# Designing a nanobody against a prophage protein

This site on a gammaproteobacterial prophage protein posed a mixed chemical problem. Its helices and loops set nonpolar side chains beside charged residues and exposed backbone, so a binder had to cover greasy surface without depriving polar groups of partners. All structures and binding outcomes described here came from computation, not from experiment.

Target sequence: MISTLKFNELEKRVVALELALTSMQRKGSVPEGMALLTTLATEMGLSTCKAEELARNCGVMIVRHGNGHAVHEAKFREAALIIIKGAKRKYGSKYWYHPLIGKFTMSVRPQL

Starting nanobody: EVQLVESGGGLVQAGGSLRLSCVASGITVRTAFLAWYRQPPGNERDWVATIFSDNIGYADSVKGRFTVSRDNAKNTLYLQMNSLEPEDTATYYCWDTINNIWGQGTLVTVSS

The predicted pose of the binder on its target:
């Protein structure tokens, strides 16, 4: 016969685990050191398509995650800042160009 | 002043191998953000591979056949090309992404 006290302790542990799992699922949990490509693309002012091209062309780790991708955050940030700083634009054009990712638009230019 | 000098190009039979060298001065290859490009006769320059830090990216057309490496003591970037095909025929260029400096190129011709 399982005691009522042990049964209640198991219930509390199951509830705690369910809450932790739900919280991770709701927040779109990614492994440590990784970030959602969409989050980084938005931060850098790039389309998701161009951010993906950047990651692949620079050899940054990129993996499938849900309906999108996750990337190695630190390496993506390093590569993206260098590429964006080296991108060129004709006066008056909304298009930027860098040989590694071609022609693109930026909604926000990262500081430095 | 930054200079990049490519060498190692030549004529090779399909299925053969070549190793291209890019000797750098004015920069340190270990910390540089460098790329290999190629220009087939009558066409635009195409991206081949990129290296920065410990990240290496390859174009799909060369994955598994080409390998990028460094020799920091000689301040030299290498492109090892295996299983060469006639469509690999091009002038190959080394490019410094940060300083926007191109080498003079080295011609690779792959005959059937």
């Amino acid at each position: 016969m399982i005691s009522t006290l042990k049964f209640n302790e198991l219930e509390k542990r199951v509830v705690a685990l369910e809450l932790a799992l739900t919280s991770m699922q709701r927040k779109g949990s990614v492994p440590e050191g990784m970030a959602l490509l969409t989050t980084l693309a938005t931060e850098m002012g790039l389309s998701t398509c161009k951010a993906e091209e950047l990651a692949r062309n620079c050899g940054v780790m990129i993996v499938r995650h849900g309906n999108g991708h996750a990337v190695h955050e630190a390496k993506f940030r390093e590569a993206a800042l260098i590429i964006i700083k080296g991108a060129k634009r004709k006066y008056g054009s909304k298009y930027w160009y860098h040989p590694l990712i071609g022609k693109f638009t930026m909604s926000v230019r990262p500081q430095l | 002043e930054v200079q990049l000098v490519e060498s190692g190009g030549g004529l090779v039979q399909a299925g053969g191998s070549l190793r291209l060298s890019c000797v750098a001065s004015g920069i340190t290859v270990r910390t540089a953000f460098l790329a290999w490009y190629r220009q087939p006769p009558g066409n635009e320059r195409d991206w081949v591979a990129t290296i920065f830090s410990d990240n290496i990216g390859y174009a799909d057309s060369v994955k598994g056949r080409f390998t990028v490496s460094r020799d920091n003591a000689k301040n030299t970037l290498y492109l090892q090309m295996n299983s060469l095909e006639p469509e690999d025929t091009a002038t190959y260029y080394c490019w410094d992404t940060i300083n926007n400096i191109w080498g003079q190129g080295t011609l690779v011709t792959v005959s059937s």

Residues are numbered sequentially along each chain, not by an antibody scheme. At the start, the binder's Phe33, in the first complementarity-determining region (CDR1), lay against target Cys58, Ala79, Ile82 and Leu100. CDR2 met the target around Asn57 and from Lys75 to Ala79, while the binder's framework Tyr37 and CDR3 Trp95 engaged the loop around target Pro99. Every mutation below was in the binder.

1. Thr50→Phe with Gly57→Val, both in CDR2, loosened the predicted grip relative to the starting design. Binder Thr50 had hydrogen-bonded to the backbone of target Asn57, while Gly57 only grazed target Arg56 through Gly59. Phenylalanine lacks the hydroxyl for that bond, and both mutations added bulk, but the variant could not be placed reliably, leaving the cause uncertain.

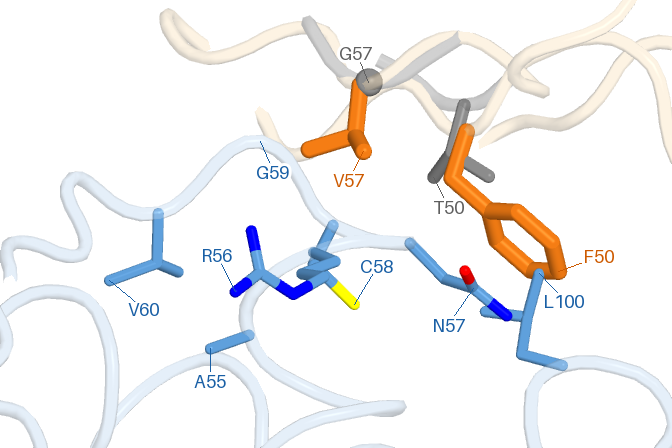
Thr50→Phe and Gly57→Val laid onto the earlier pose near target Arg56 to Gly59, with old side chains gray, new ones orange and target residues blue. In every panel, a dashed line is a polar contact in that particular model; only those that persist from model to model count as bonds in the text.

2. With Gly57→Ala alone, the target was predicted to be held much more tightly. The added methyl group rested against target Asn57, and the binder's framework Trp102 gained contact with target Pro99. Alanine may have filled a small gap, or steadied CDR2 by restricting a flexible backbone. This became the best design so far, and Ala57 was carried forward.

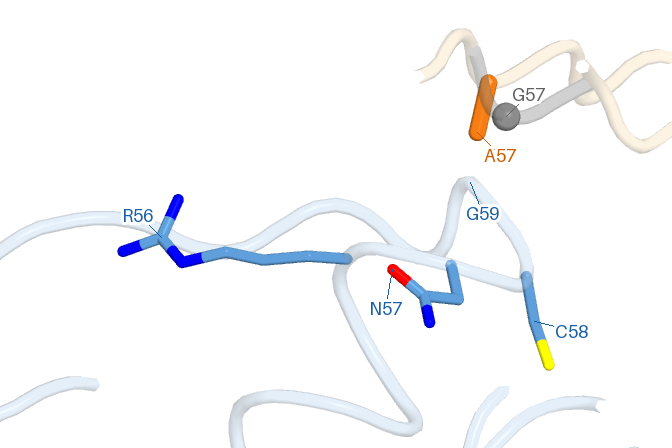
Gly57→Ala beside target Arg56, Asn57, Cys58 and Gly59.

3. Incorporating Phe52→Leu and Asn55→Leu in CDR2 sharply reduced predicted affinity against the best design so far. The ring of binder Phe52 had covered target Glu78 and Ala79, and Asn55 had sat against target Gly59. No dependable pose emerged. Losing a flat face against the helix, or a polar group beside it, could have been responsible.

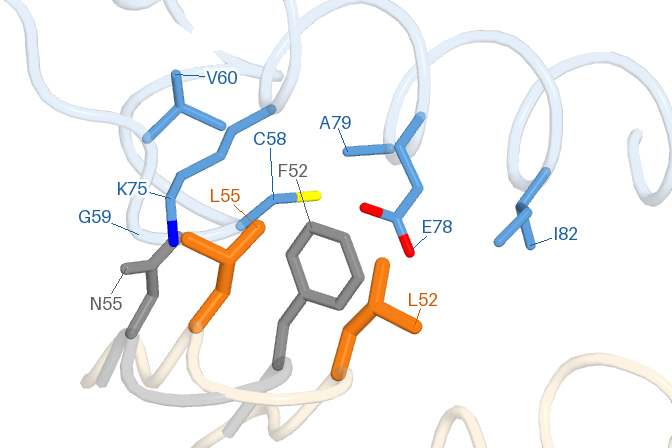
Phe52→Leu and Asn55→Leu with target Gly59, Lys75, Glu78 and Ala79.

4. Phe33→Tyr in CDR1 with Trp95→Tyr in CDR3 made for a much worse predicted binder. Binder Phe33 had occupied the nonpolar patch around target Ile82, and Trp95 had spanned target His98, Pro99 and Leu100. Burying a hydroxyl without a partner is costly and might have hurt at position 33, but the new contacts were uncertain and the mutations were not separated.

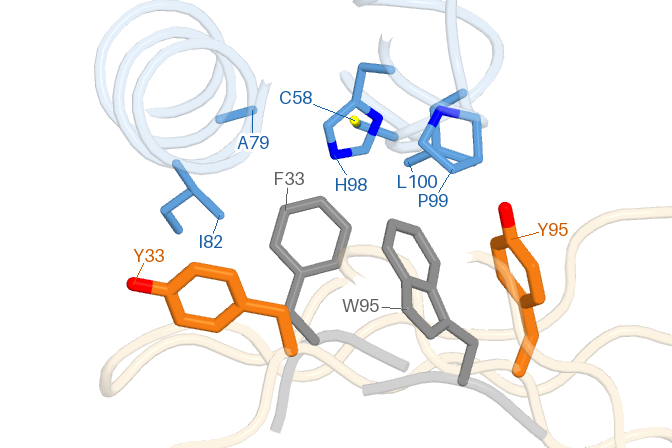
Phe33→Tyr and Trp95→Tyr among target Cys58, Ile82, His98, Pro99 and Leu100.

5. The form carrying Phe52→Leu and Asn100→Phe was modelled to grip far less tightly. It again gave up the ring over target Glu78 and Ala79, and it put a large hydrophobic group in CDR3, where asparagine had brushed target Lys88. Its placement was unreliable. The parallel with design 3 cast suspicion on Leu52, although that mutation was never tried alone.

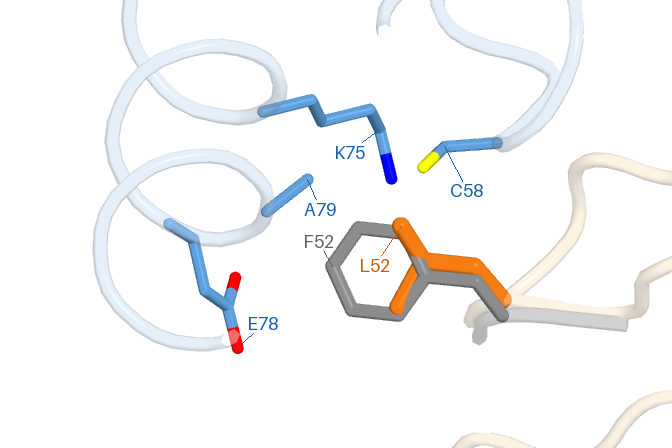
Phe52→Leu laid onto the earlier pose near target Lys75, Glu78 and Ala79.

6. With Ala57→Gly and Asn100→His, the computed grip loosened greatly. Binder His100 met target Gly86 and hydrogen-bonded to its backbone, and binder Thr50 gained contact with target Cys58, but the restored glycine no longer rested on target Asn57. Given design 2, removing the alanine probably outweighed these gains. A new hydrogen bond did not guarantee a better design.

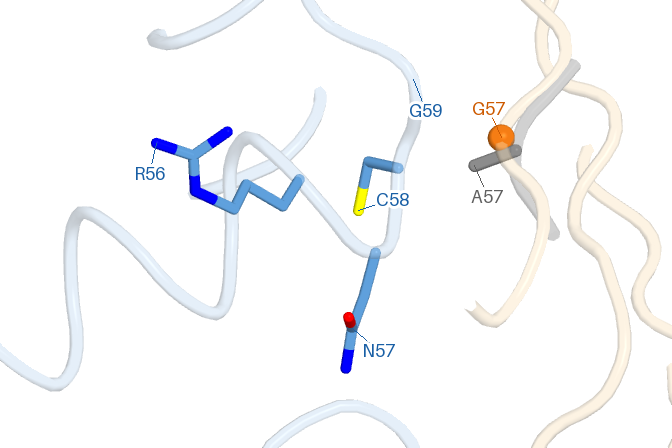
Ala57→Gly next to target Arg56, Asn57, Cys58 and Gly59.

7. After Phe33→Met and Ser53→Leu, the target was expected to be held much more weakly. Methionine offered a flexible chain where a rigid ring had fitted the target's nonpolar patch, and leucine replaced a small CDR2 residue at the fringe of target Lys75. Either could have spoiled the fit, and there was no trustworthy pose to distinguish them.

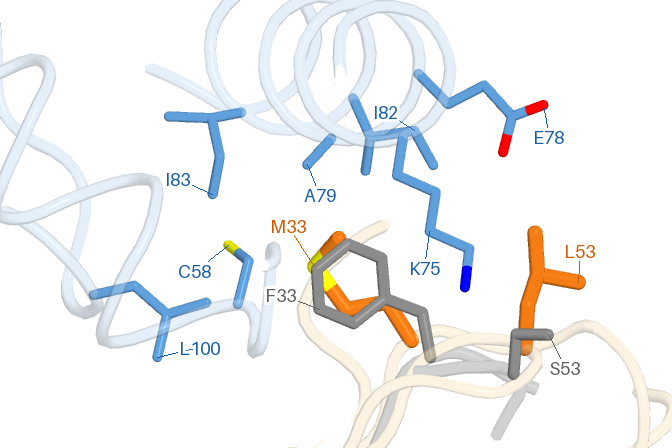
Phe33→Met and Ser53→Leu with target Cys58, Lys75, Ala79, Ile82 and Leu100.

8. Introducing Phe52→Trp and Thr97→Leu greatly lowered predicted affinity. Both enlarged the binder, one over target Glu78 and Ala79, the other in CDR3 where threonine had lightly touched target Ile82, His98 and Leu100. Crowding was a plausible explanation, though the complex was too uncertain to show it.

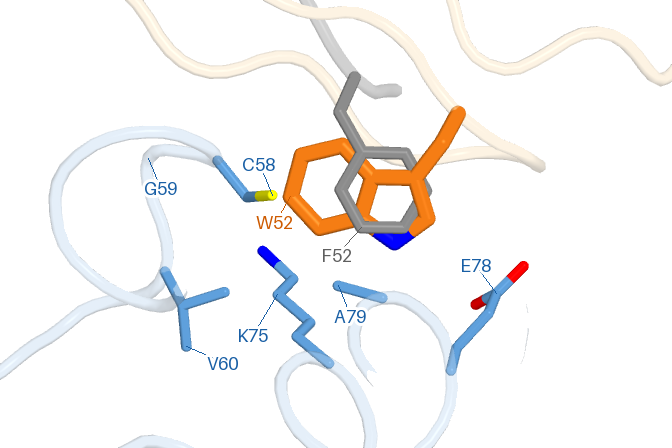
Phe52→Trp near target Cys58, Lys75, Glu78 and Ala79.

9. Phe52→Trp by itself also made for a far worse binder in the prediction. No convincing arrangement replaced the phenylalanine's packing on target Glu78 and Ala79. The larger ring was thus enough to do harm in this background, perhaps because the surrounding interface could not adjust to it. Design 2 remained the best design so far.

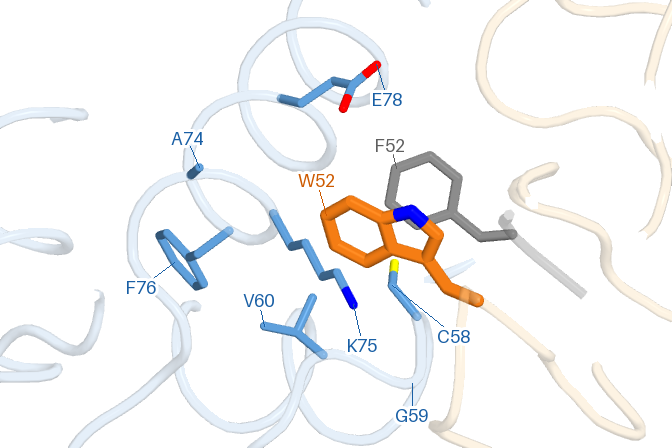
Phe52→Trp with target Cys58, Val60, Lys75 and Glu78.

10. The Ser53→Asp form was predicted to grip less tightly. Where serine had scarcely reached target Lys75, aspartate packed against it and formed a salt bridge, so the contacts did not explain the loss. Binder Asp54 already paired with that lysine, and an adjacent carboxylate may have cost more in repulsion and lost hydration than it returned.

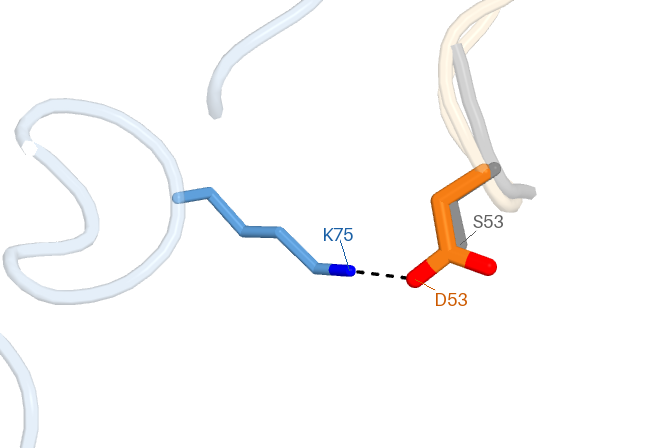
Ser53→Asp beside target Lys75.

11. Phe52→Trp with Thr97→Ala tightened the predicted grip. Binder Trp52 covered target Lys75, Glu78 and Ala79 and hydrogen-bonded to the backbone of Cys58, something a phenylalanine ring cannot do. Ala97 kept only a faint contact with target Ile82. Binder Asn55 gained a hydrogen bond to target Lys75, and framework Trp47 replaced Tyr37 in packing against target Leu100. Only Ala97 distinguished this from design 9, suggesting that a smaller CDR3 residue let the binder settle in a way that accommodated tryptophan. Alanine was not tried alone, so tryptophan's own contribution stayed unknown. Both mutations entered the best design so far.

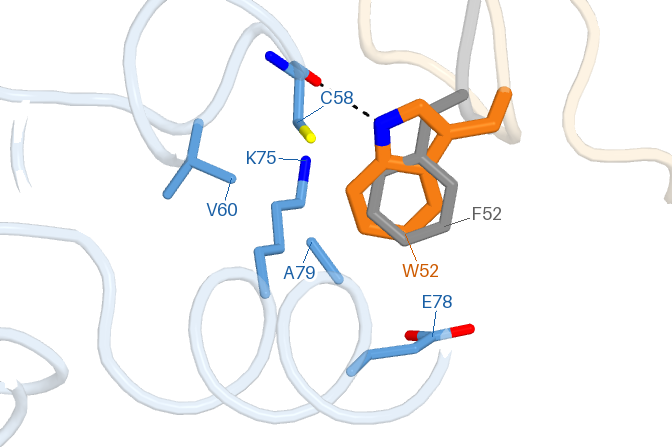
Phe52→Trp among target Cys58, Val60, Lys75, Glu78 and Ala79.

12. With Phe33→Tyr and Asn55→Leu, the target was modelled as held far more weakly than by design 11. Leucine could not keep the hydrogen bond to target Lys75, and tyrosine added a hydroxyl to the ring that had faced target Cys58, Ile82 and Leu100. Both looked like mismatches in polarity, although no reliable structure confirmed this.

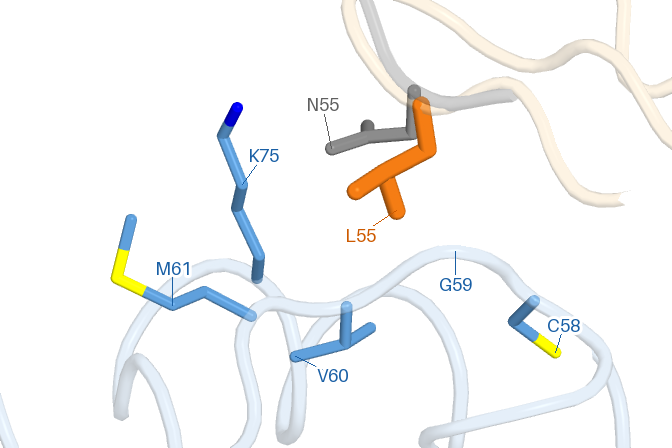
Asn55→Leu laid onto the earlier pose near target Gly59 and Lys75.

13. Incorporating Asn55→Val and Ile98→Val cut computed affinity steeply. Binder Val55 still lay against target Gly59 and Lys75 but lost the hydrogen bond to the lysine, which bonded to binder Ser53 instead. In CDR3, the shorter Val98 hardly reached target Ile82, and binder Ala57 also lost its packing on target Asn57. Thinner packing and the missing amide may both have contributed.

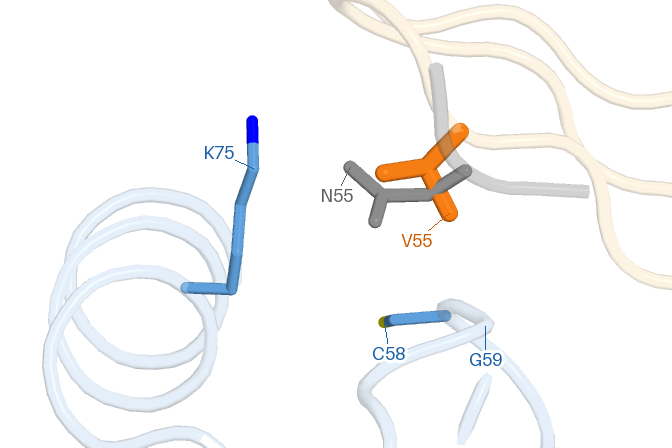
Asn55→Val with target Cys58, Gly59 and Lys75.

14. Trp52→Met with Ala57→Gly made for a much poorer predicted binder. These mutations removed both the ring that had bonded to target Cys58 and covered the neighbouring helix, and the methyl group against target Asn57. The variant had no well-defined pose, but the loss was consistent with earlier results for glycine at 57 and a nonaromatic residue at 52.

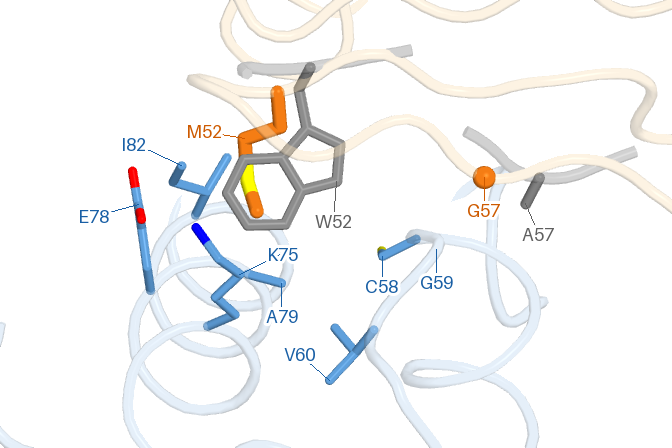
Trp52→Met and Ala57→Gly near target Cys58, Gly59, Lys75, Glu78 and Ala79.

15. The form with Thr50→Ala and Asp54→Tyr was expected to grip far less tightly. It lacked the hydroxyl that had bonded to the backbone of target Asn57 and the charge that had paired with target Lys75. Such polar contacts probably helped position CDR2, but with simultaneous mutations and an uncertain pose, neither could be singled out.

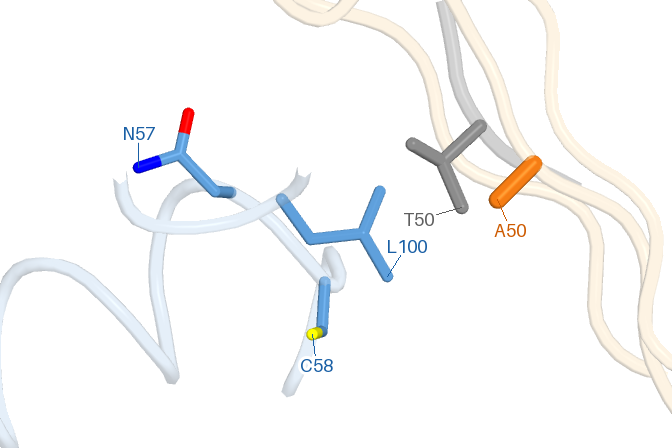
Thr50→Ala beside target Asn57, Cys58 and Leu100.

16. Phe33→Tyr with Ala57→Ser greatly loosened the modelled grip. Each added a hydroxyl to a nonpolar side chain, one facing the patch around target Ile82 and the other facing target Asn57. The new contacts could not be established. Every design containing Tyr33 had fared badly, though always alongside another mutation. Design 11 stayed the best design so far.

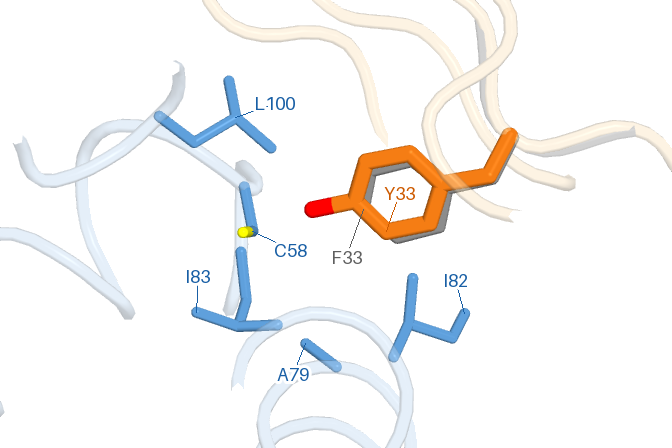
Phe33→Tyr laid onto the earlier pose among target Cys58, Ala79, Ile82 and Leu100.

17. With Ile56→Tyr in CDR2 and Trp95→Leu in CDR3, the target was predicted to be held more tightly. Tyr56, like isoleucine, only skimmed target Gly59. Leu95 kept contact with target Pro99 but gave up His98 and Leu100. Meanwhile, the backbone of binder Ala97 gained a hydrogen bond to target His98, binder Asn100 bonded to the backbone of target Gly86, and binder Tyr37 took back the packing on target Leu100 from Trp47. Binder Asn55 and Ala57 lost their packing on target Gly59 and Asn57, respectively. The smaller leucine may have let CDR3 approach more closely, but neither mutation was isolated. Both were kept.

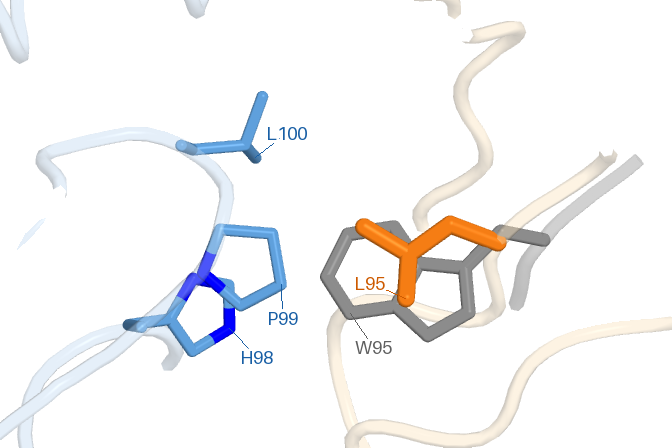
Trp95→Leu against target His98, Pro99 and Leu100.

Design 17 was the best overall and was predicted to bind far better than the start. It carried Phe52→Trp, Ile56→Tyr, Gly57→Ala, Trp95→Leu and Thr97→Ala, and its interface was modelled with confidence.

Final nanobody: EVQLVESGGGLVQAGGSLRLSCVASGITVRTAFLAWYRQPPGNERDWVATIWSDNYAYADSVKGRFTVSRDNAKNTLYLQMNSLEPEDTATYYCLDAINNIWGQGTLVTVSS

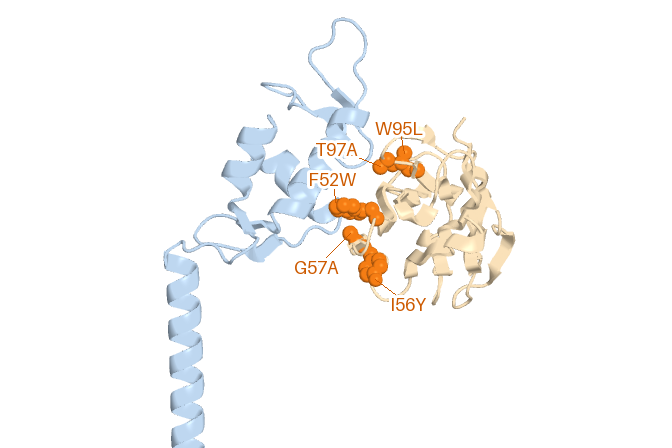
The whole final complex, with the target pale blue, the binder pale orange and side chains that differ from the start as orange spheres.

For this target, the predictions favored a nonpolar centre, with binder Phe33 on the patch formed by target Cys58, Ala79, Ile82 and Leu100, and binder Ile98 also reaching Ile82. Binder Tyr37, Leu95 and Trp102 gathered around target Pro99, with the tyrosine bonding to that loop's backbone. Around this centre they favored polar partners: binder Thr50 for the backbone of target Asn57, Asp54 and Asn55 for target Lys75, and Asn100 for target Gly86 and Lys88.

They also favored a balance of sizes in the binder. Position 52 suited an aromatic ring, with tryptophan succeeding only alongside alanine at 97. Leucine served at 95 when paired with tyrosine at 56. Alanine at 57 gave the clearest single gain, perhaps partly through loop shape, since its direct packing did not persist. The predictions argued against glycine at 57, an extra negative charge at 53, and tryptophan at 52 with threonine or leucine at 97. Less firmly, because the mutations came in pairs, they discouraged replacing Phe33, putting a nonaromatic residue at 52, shortening Ile98, or stripping CDR2 of its polar contacts.